The target was an ArsR family transcriptional regulator from Spiroplasma.

Target sequence: MEKKYIRFAEIFKTLGDPTRLKIINVICDCGCNKCAQNILDNLNISQPTLSYHMKMLEQVGLITSTKDKNSKIYNLNLETIAELKDFTSEIQMEKGILKCNNCNK

Starting antibody Fv, with heavy (HC) and light (LC) chains each numbered sequentially: VH: QVQLVQSGAEVKKPGASVKVSCKGSGYDSTAPYIHWVRQAPGQRLEWIGEINRVFGTAYYNQKFKGRVTLTVDISASTAYMELSSLRSEDTAVYYCAREIILSISSYAMDVWGQGTLVTVSS VL: DVVMTQSPLSLPVTPGEPASISCRSSQSLVDKNGKSYLNWYLQKPGQSPQLLIYGASNRASGVPDRFSGSGSGTDFTLKISRVEAEDVGVYYCMQAYSLMDTFGQGTKVEIK

A model of the two together, with the target as the first chain:
Amino acid sequence: MEKKYIRFAEIFKTLGDPTRLKIINVICDCGCNKCAQNILDNLNISQPTLSYHMKMLEQVGLITSTKDKNSKIYNLNLETIAELKDFTSEIQMEKGILKCNNCNK
Amino acid sequence: QVQLVQSGAEVKKPGASVKVSCKGSGYDSTAPYIHWVRQAPGQRLEWIGEINRVFGTAYYNQKFKGRVTLTVDISASTAYMELSSLRSEDTAVYYCAREIILSISSYAMDVWGQGTLVTVSS
Amino acid sequence: DVVMTQSPLSLPVTPGEPASISCRSSQSLVDKNGKSYLNWYLQKPGQSPQLLIYGASNRASGVPDRFSGSGSGTDFTLKISRVEAEDVGVYYCMQAYSLMDTFGQGTKVEIK
């Protein structure tokens, strides 16, 4: 088993949650300390609930955080997002996929 | 300052079990993988397995299948490796190491424990 | 299992001179997107391994720029542009392409 499939499976398991999908969609890329509050306002969830989801996203590398004096600043991990895009694009591409000779009988 | 501190050296008889602990300190808990690697005297490094501290999922080197169990105690920031049915060739220094995730395709064991000598002799 | 083969296994060096270590894998360690799953570690005498290079060519934090990694596919190289006395130890390549991580035999670098 190639290790990347395990890592991708963990990312997809993490994304298999509507709240976390919405967080990814609304996450601010401005690098400011208001990102957490903006997410709370948009999702109408509690701070402990947000903290849980952010830990899940960070542990699979979908987001990164940096510490500010009073809070964390969250950003999308653009390298991971690009890798997800490439992976799904490879699934879509039929070129280079081995063909089964028995499937056309 | 990131550290992994392992439990002390152990002397065991063949057929016994050993459980080595690996306690993390001084780092962000967002590095979810702990690896276990051993080195017999004069031999290369040998990967034993890895465990994801968040999901609890463990993966093992087939050589050790059925004899090794990896566990975590999240509240104690401690990972454990238990090796059963010990043989003399299991004499080695056992290391834990954290894997830092830089991207889906960029992983590295960046912090290693000090090592735990396990000696198996009759 | 992915077999990793290093050469040389012993590398006596003179300080100030360059050094080069080869690592060969039994299968490609590069994915369709050109990402390399090859890491280099140094184990100094009496110490735990330490990360030098990840992804074939990226220096880990705090690693001097005299260390460089290169290669693709099945053939990888670690170079030390000017060896220093503190660089002695055993150098290991490791593949992280397979779930079953495997190390090379090690290359012992020592001052002659």

Every structure and effect on binding reported here came from computation, not experiment.

With HC T30K + HC V54H, the modelled complex seemed about as tightly bound as at the start. HC His54, in CDR-H2, added a hydrogen bond to target Gln59 and packing against Met56, while HC Lys30 nearly lost threonine's contact with target Glu58. Gain and loss may have cancelled, and the starting sequence remained the working design.

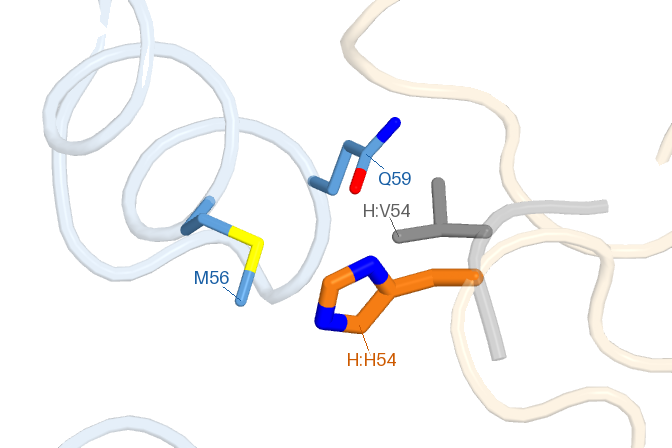
HC V54H is shown with target Met56 and Gln59, the old side chain in gray, the new in orange and the target residues in blue. These views use one predicted model apiece and draw its polar contacts as dashes; only those that persist from model to model count as bonds in the text.

If HC V54I + HC I104V were made, the prediction ran, binding would probably be little changed. The larger HC Ile54 reached target Met56. In CDR-H3, the smaller HC Val104 exchanged target Ile11 and Thr80 for Lys4, but still lay against Phe8 and bonded to Glu83 through its backbone. The mutant was set aside.

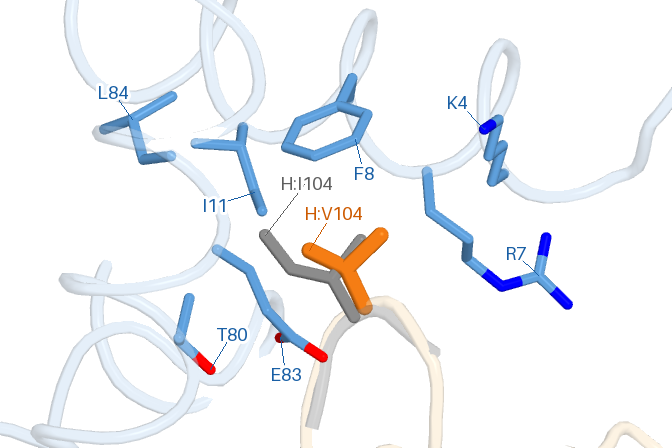
HC I104V is shown among target Lys4, Phe8, Ile11, Thr80 and Glu83.

For HC Y107D + LC D101Y, predicted affinity went down. HC Tyr107 had only grazed target Arg7, whereas LC Asp101 had formed a salt bridge with target Lys3. Removing that charge pair was a plausible cost, but the mutant could not be placed reliably on the target, leaving the cause uncertain.

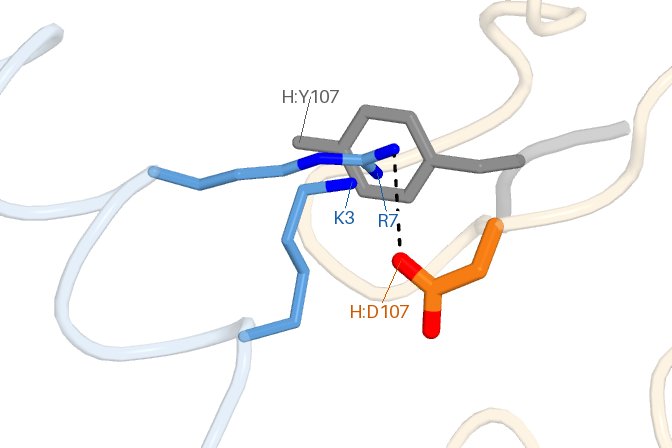
HC Y107D is shown with target Lys3 and Arg7.

With LC S98Q + LC L99Y, both in CDR-L3, the modelled complex seemed neither tighter nor looser. LC Gln98 settled against target Glu2, which serine had hardly reached. LC Tyr99 repeated leucine's backbone hydrogen bond to target Met1 and its contact with Ile6, so the ring found no new partner. Neither mutation was kept.

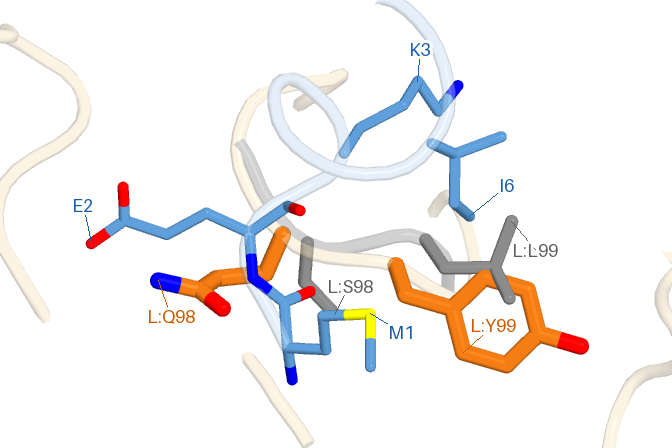
LC S98Q + LC L99Y is shown with target Met1, Glu2, Lys3 and Ile6.

Were HC A31V + LC S98F made, binding would be expected to improve, and this mutant became the working design. LC Phe98 rested against target Glu2, and HC Val54 picked up target Met56. HC residue 31 made no lasting contact before or after. The broad phenyl ring was therefore the likelier contributor, although the mutations were not tested separately.

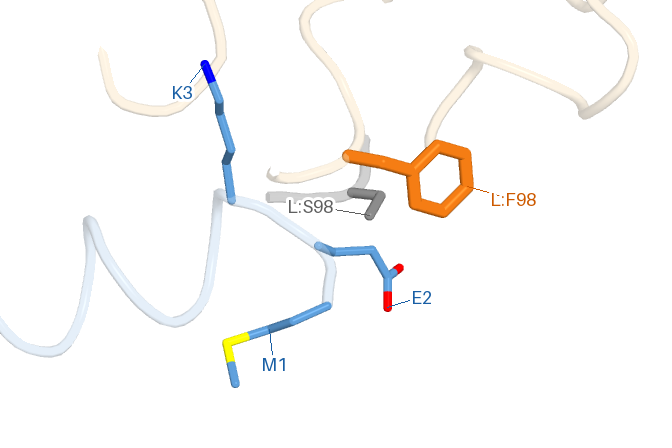
LC S98F is shown with target Met1, Glu2 and Lys3.

For HC I104V + LC L99V, predicted affinity went up, and both were carried forward. LC Val99 retained leucine's contacts and added packing against target Met1. HC Val104 shifted toward target Lys4 as before, while target Arg7 gained contact with HC Ile101 and lost its salt bridge to HC Glu50. Since HC I104V had appeared in a neutral pair, the gain may have depended on LC Val99 or on the combination.

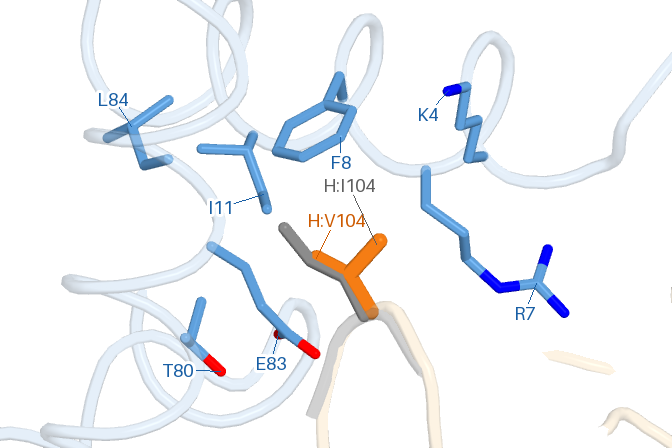
HC I104V is shown with target Lys4, Arg7, Phe8 and Glu83.

With HC T30V + HC I101L, the computed complex seemed about as tightly bound as the working design, which was retained. HC residue 30 moved from target Glu58 to Lys55, and HC residue 101 from target Arg7 to Val60. Each apparently traded one packing partner for another.

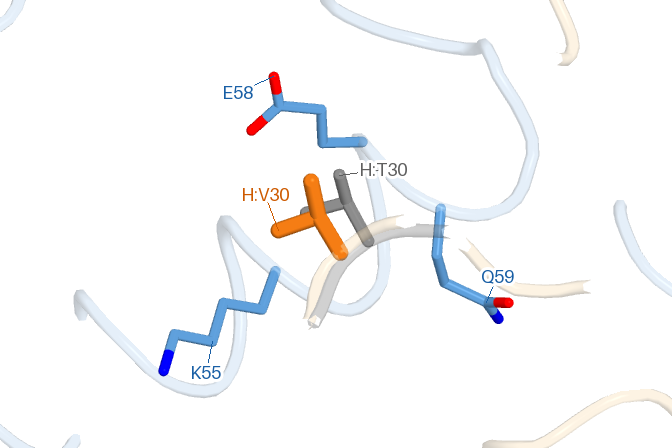
HC T30V is shown with target Lys55, Glu58 and Gln59.

If HC V104N + LC N33K were made, binding would be expected to suffer. HC Asn104 gave up valine's contacts with target Lys4, Phe8 and Glu83, making only a backbone hydrogen bond to Glu79. LC Lys33 gained a salt bridge to target Asp86. A polar amide probably suited the surface around target Phe8 poorly, outweighing the new charge pair.

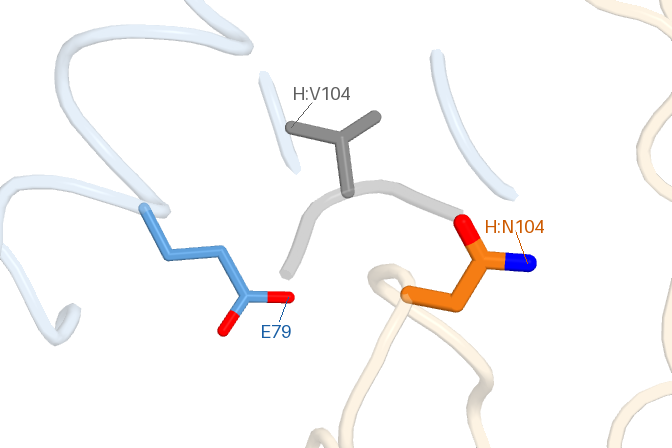
HC V104N is shown near target Glu79, with the old binder laid onto the new pose.

For HC F55N + HC I101W, predicted affinity fell sharply. HC Phe55 had lain against target Glu10 and Lys13, and HC Ile101 against target Arg7. Losing one ring may have removed useful packing, and adding the other may have caused crowding, but no dependable model of the complex emerged to distinguish these possibilities.

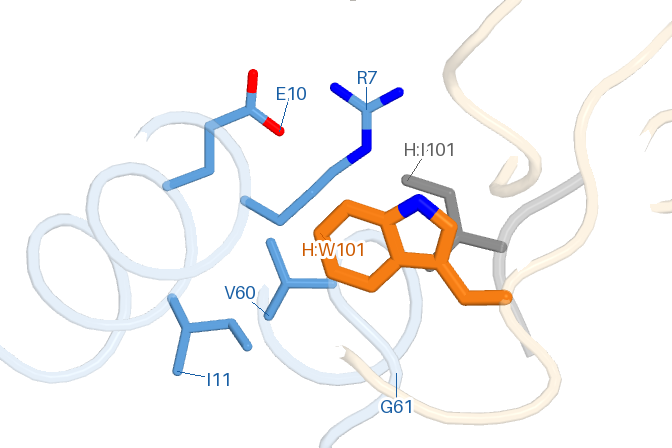
HC I101W is shown with target Arg7, Glu10, Ile11, Val60 and Gly61.

With HC H35Q + HC S105N, the modelled complex seemed more loosely bound. HC Ser105 had hydrogen-bonded to target Glu83 through both backbone and side chain, whereas asparagine held no stable contact. HC residue 35 stayed marginal, and HC Glu50 switched from target Lys3 to Arg7. The lost bonds to target Glu83 offered the simplest explanation.

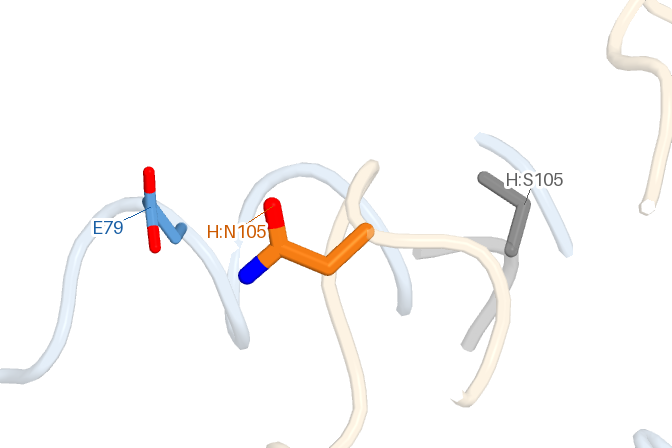
HC S105N is shown near target Glu79, with the old binder superposed on the new pose.

Were HC H35W + HC S105Y made, predicted binding would be essentially untouched. HC Tyr105 also surrendered serine's bonds, but packed against target Phe8 and Glu83 and hydrogen-bonded to the backbone of Glu83 and Phe87. HC Trp35 remained peripheral. Unlike asparagine, tyrosine appeared to replace what it removed, but the working design stayed as it was.

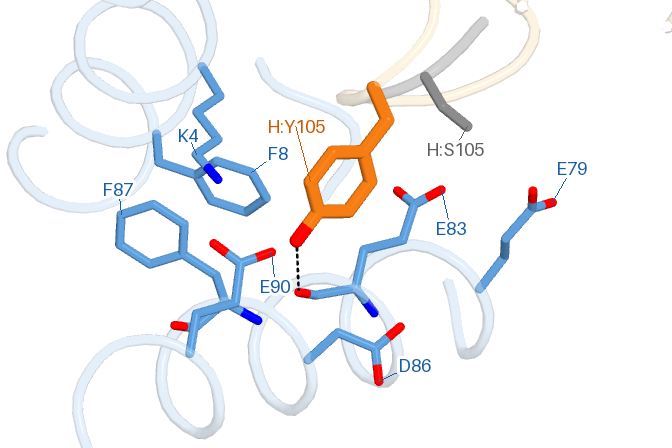
HC S105Y is shown with target Phe8, Glu83 and Phe87.

For HC I101D + LC N33K, predicted affinity dropped. LC Lys33 again paired with target Asp86, but HC Asp101 lost isoleucine's packing against target Arg7, and neighboring HC Leu102 and Ser103 lost hydrogen bonds to target Asn77 and Glu79. The carboxylate may have unsettled CDR-H3, although a cost from the lysine could not be excluded.

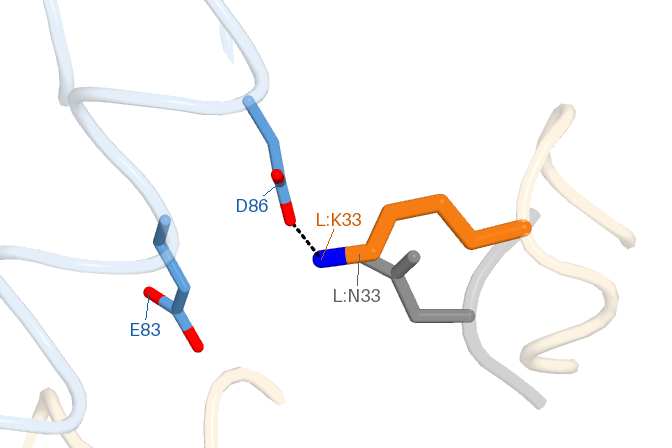
LC N33K is shown with target Glu83 and Asp86.

With HC S106K + LC Y97R, the modelled complex seemed more tightly bound, and both entered the working design. HC Lys106 formed a salt bridge with target Glu79 where serine had lacked a steady partner, though HC Ser103 lost its bond to that glutamate. LC Arg97 preserved tyrosine's packing against target Glu2 and backbone bond to Lys3, and added a salt bridge to Glu2. Either new charge pair, or both, could have supplied the gain.

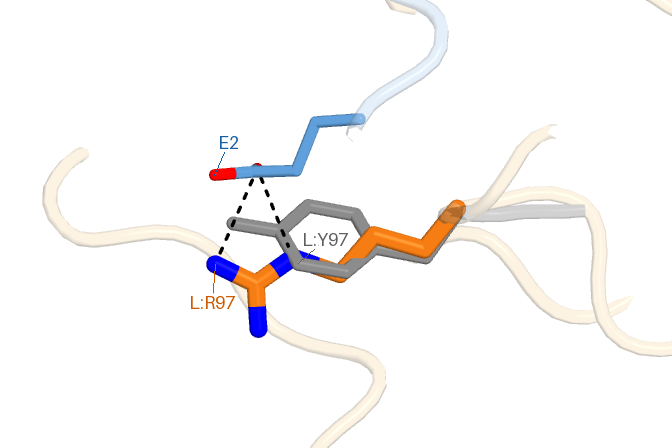
LC Y97R is shown with target Glu2.

If HC H35E + HC S103D were made, binding would be expected to suffer severely. HC Ser103 had hydrogen-bonded to target Glu83, and aspartate instead brought a negative charge close to both Glu79 and Glu83. HC Glu35 found no steady partner. Repulsion was the likely cause, consistent with the favorable placement of lysine beside the same acidic patch.

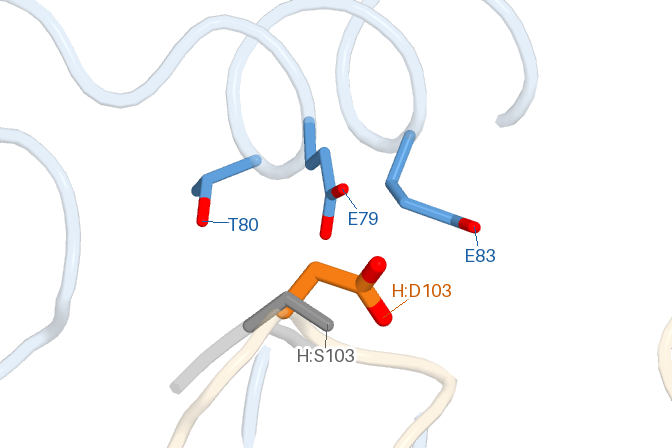
HC S103D is shown with target Glu79, Thr80 and Glu83.

For HC T30W + HC I101E, predicted affinity went down. HC Thr30 had by now touched target Lys55, Glu58 and Gln59, of which tryptophan kept only Gln59. HC Glu101, like aspartate before it, lost the packing against target Arg7 without forming a salt bridge. An opposite charge nearby was evidently no guarantee of pairing.

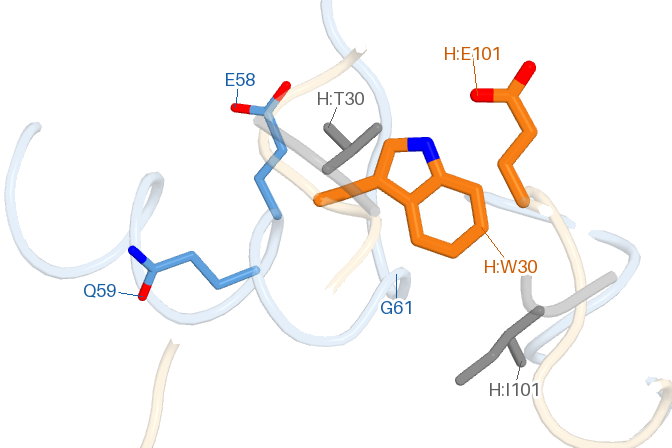
HC T30W + HC I101E is shown with target Glu58, Gln59 and Gly61, the old binder overlaid on the new pose.

With HC I101L + LC D31S, the computed complex seemed more loosely bound. HC Leu101 again left target Arg7 for Val60, and LC Ser31 lost aspartate's faint contact with target Lys4. Because the leucine had been tolerated earlier, lost attraction to that lysine may have mattered, but the contacts gave no clear explanation.

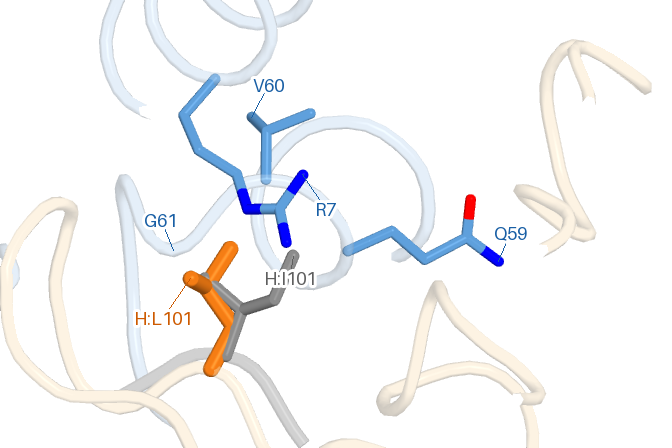
HC I101L is shown with target Arg7, Gln59, Val60 and Gly61.

Were HC Y33N + HC Y59R made, predicted binding would improve, and both were adopted. HC Asn33 kept a hydrogen bond to target Glu10 but shed tyrosine's packing and its bond to Arg7. HC Arg59 lay against target Ile6, as tyrosine had. The new contacts arose elsewhere: HC Val54 packed against target Glu10 and Lys13 and made a backbone hydrogen bond to Lys13. The smaller HC residue 33 may have let CDR-H2 settle against this helix.

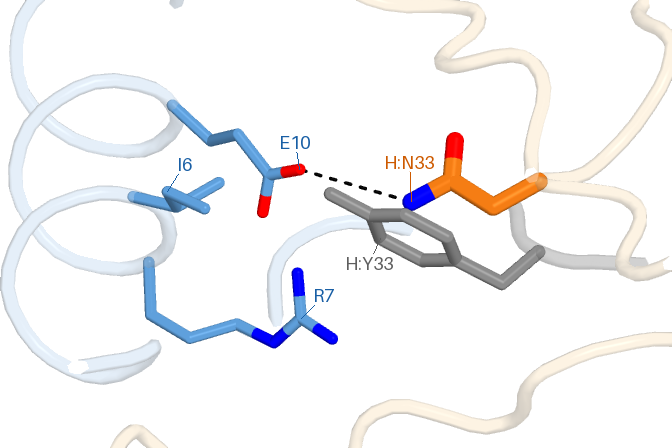
HC Y33N is shown with target Ile6, Arg7 and Glu10.

For HC R59Y + LC D101E, predicted affinity stayed roughly flat, and neither was kept. The restored HC Tyr59 still touched target Ile6, and LC Glu101 maintained the salt bridge to target Lys3, which also gained HC Glu50 and Glu99 as partners. This hinted that HC Y33N had driven the preceding gain, though the LC mutation could have masked a cost of the reversion.

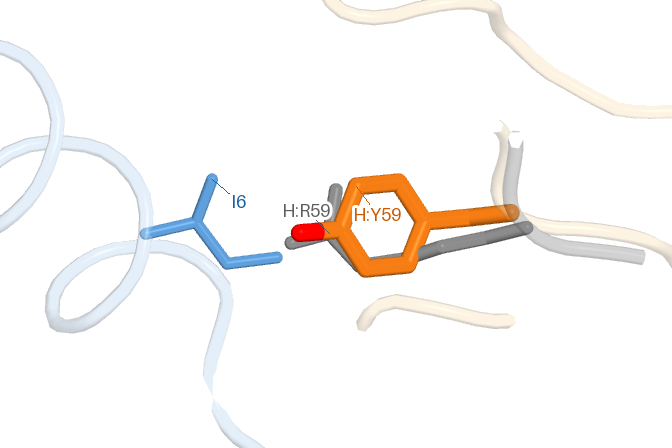
HC R59Y is shown with target Ile6.

The best design overall carried HC A31V + Y33N + Y59R + I104V + S106K and LC Y97R + S98F + L99V. It was predicted to bind far better than the start, with moderate confidence in the modelled interface.

Final sequence: VH: QVQLVQSGAEVKKPGASVKVSCKGSGYDSTVPNIHWVRQAPGQRLEWIGEINRVFGTARYNQKFKGRVTLTVDISASTAYMELSSLRSEDTAVYYCAREIILSVSKYAMDVWGQGTLVTVSS VL: DVVMTQSPLSLPVTPGEPASISCRSSQSLVDKNGKSYLNWYLQKPGQSPQLLIYGASNRASGVPDRFSGSGSGTDFTLKISRVEAEDVGVYYCMQARFVMDTFGQGTKVEIK

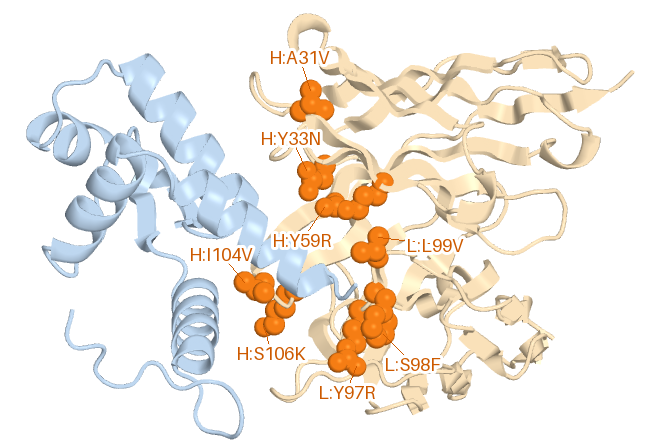
The final complex is shown with the target in pale blue, the binder in pale orange and the side chains that differ from the start as orange spheres.

The predictions favored a binder that met target Glu79 and Glu83 with hydrogen-bond donors at HC 103 and 105 and a positive charge at HC 106. They favored branched hydrophobic residues at HC 101 and 104, against target Arg7 and Phe8. Around target Glu10 and Lys13, the preferred arrangement combined small amides at HC 33 and 52 with nonpolar packing from HC Val54 and Phe55. The target's N-terminus was best matched by arginine, phenylalanine and valine at LC 97 to 99, while acidic residues at LC 101 and HC 99 paired with target Lys3 and Arg7.

Because mutations came in pairs, individual preferences remained inferences. Within that limit, the predictions argued against acidic residues at HC 101 or 103, asparagine at HC 104 or 105, removing the charge at LC 101, and losing the HC Phe55 ring while placing tryptophan at HC 101.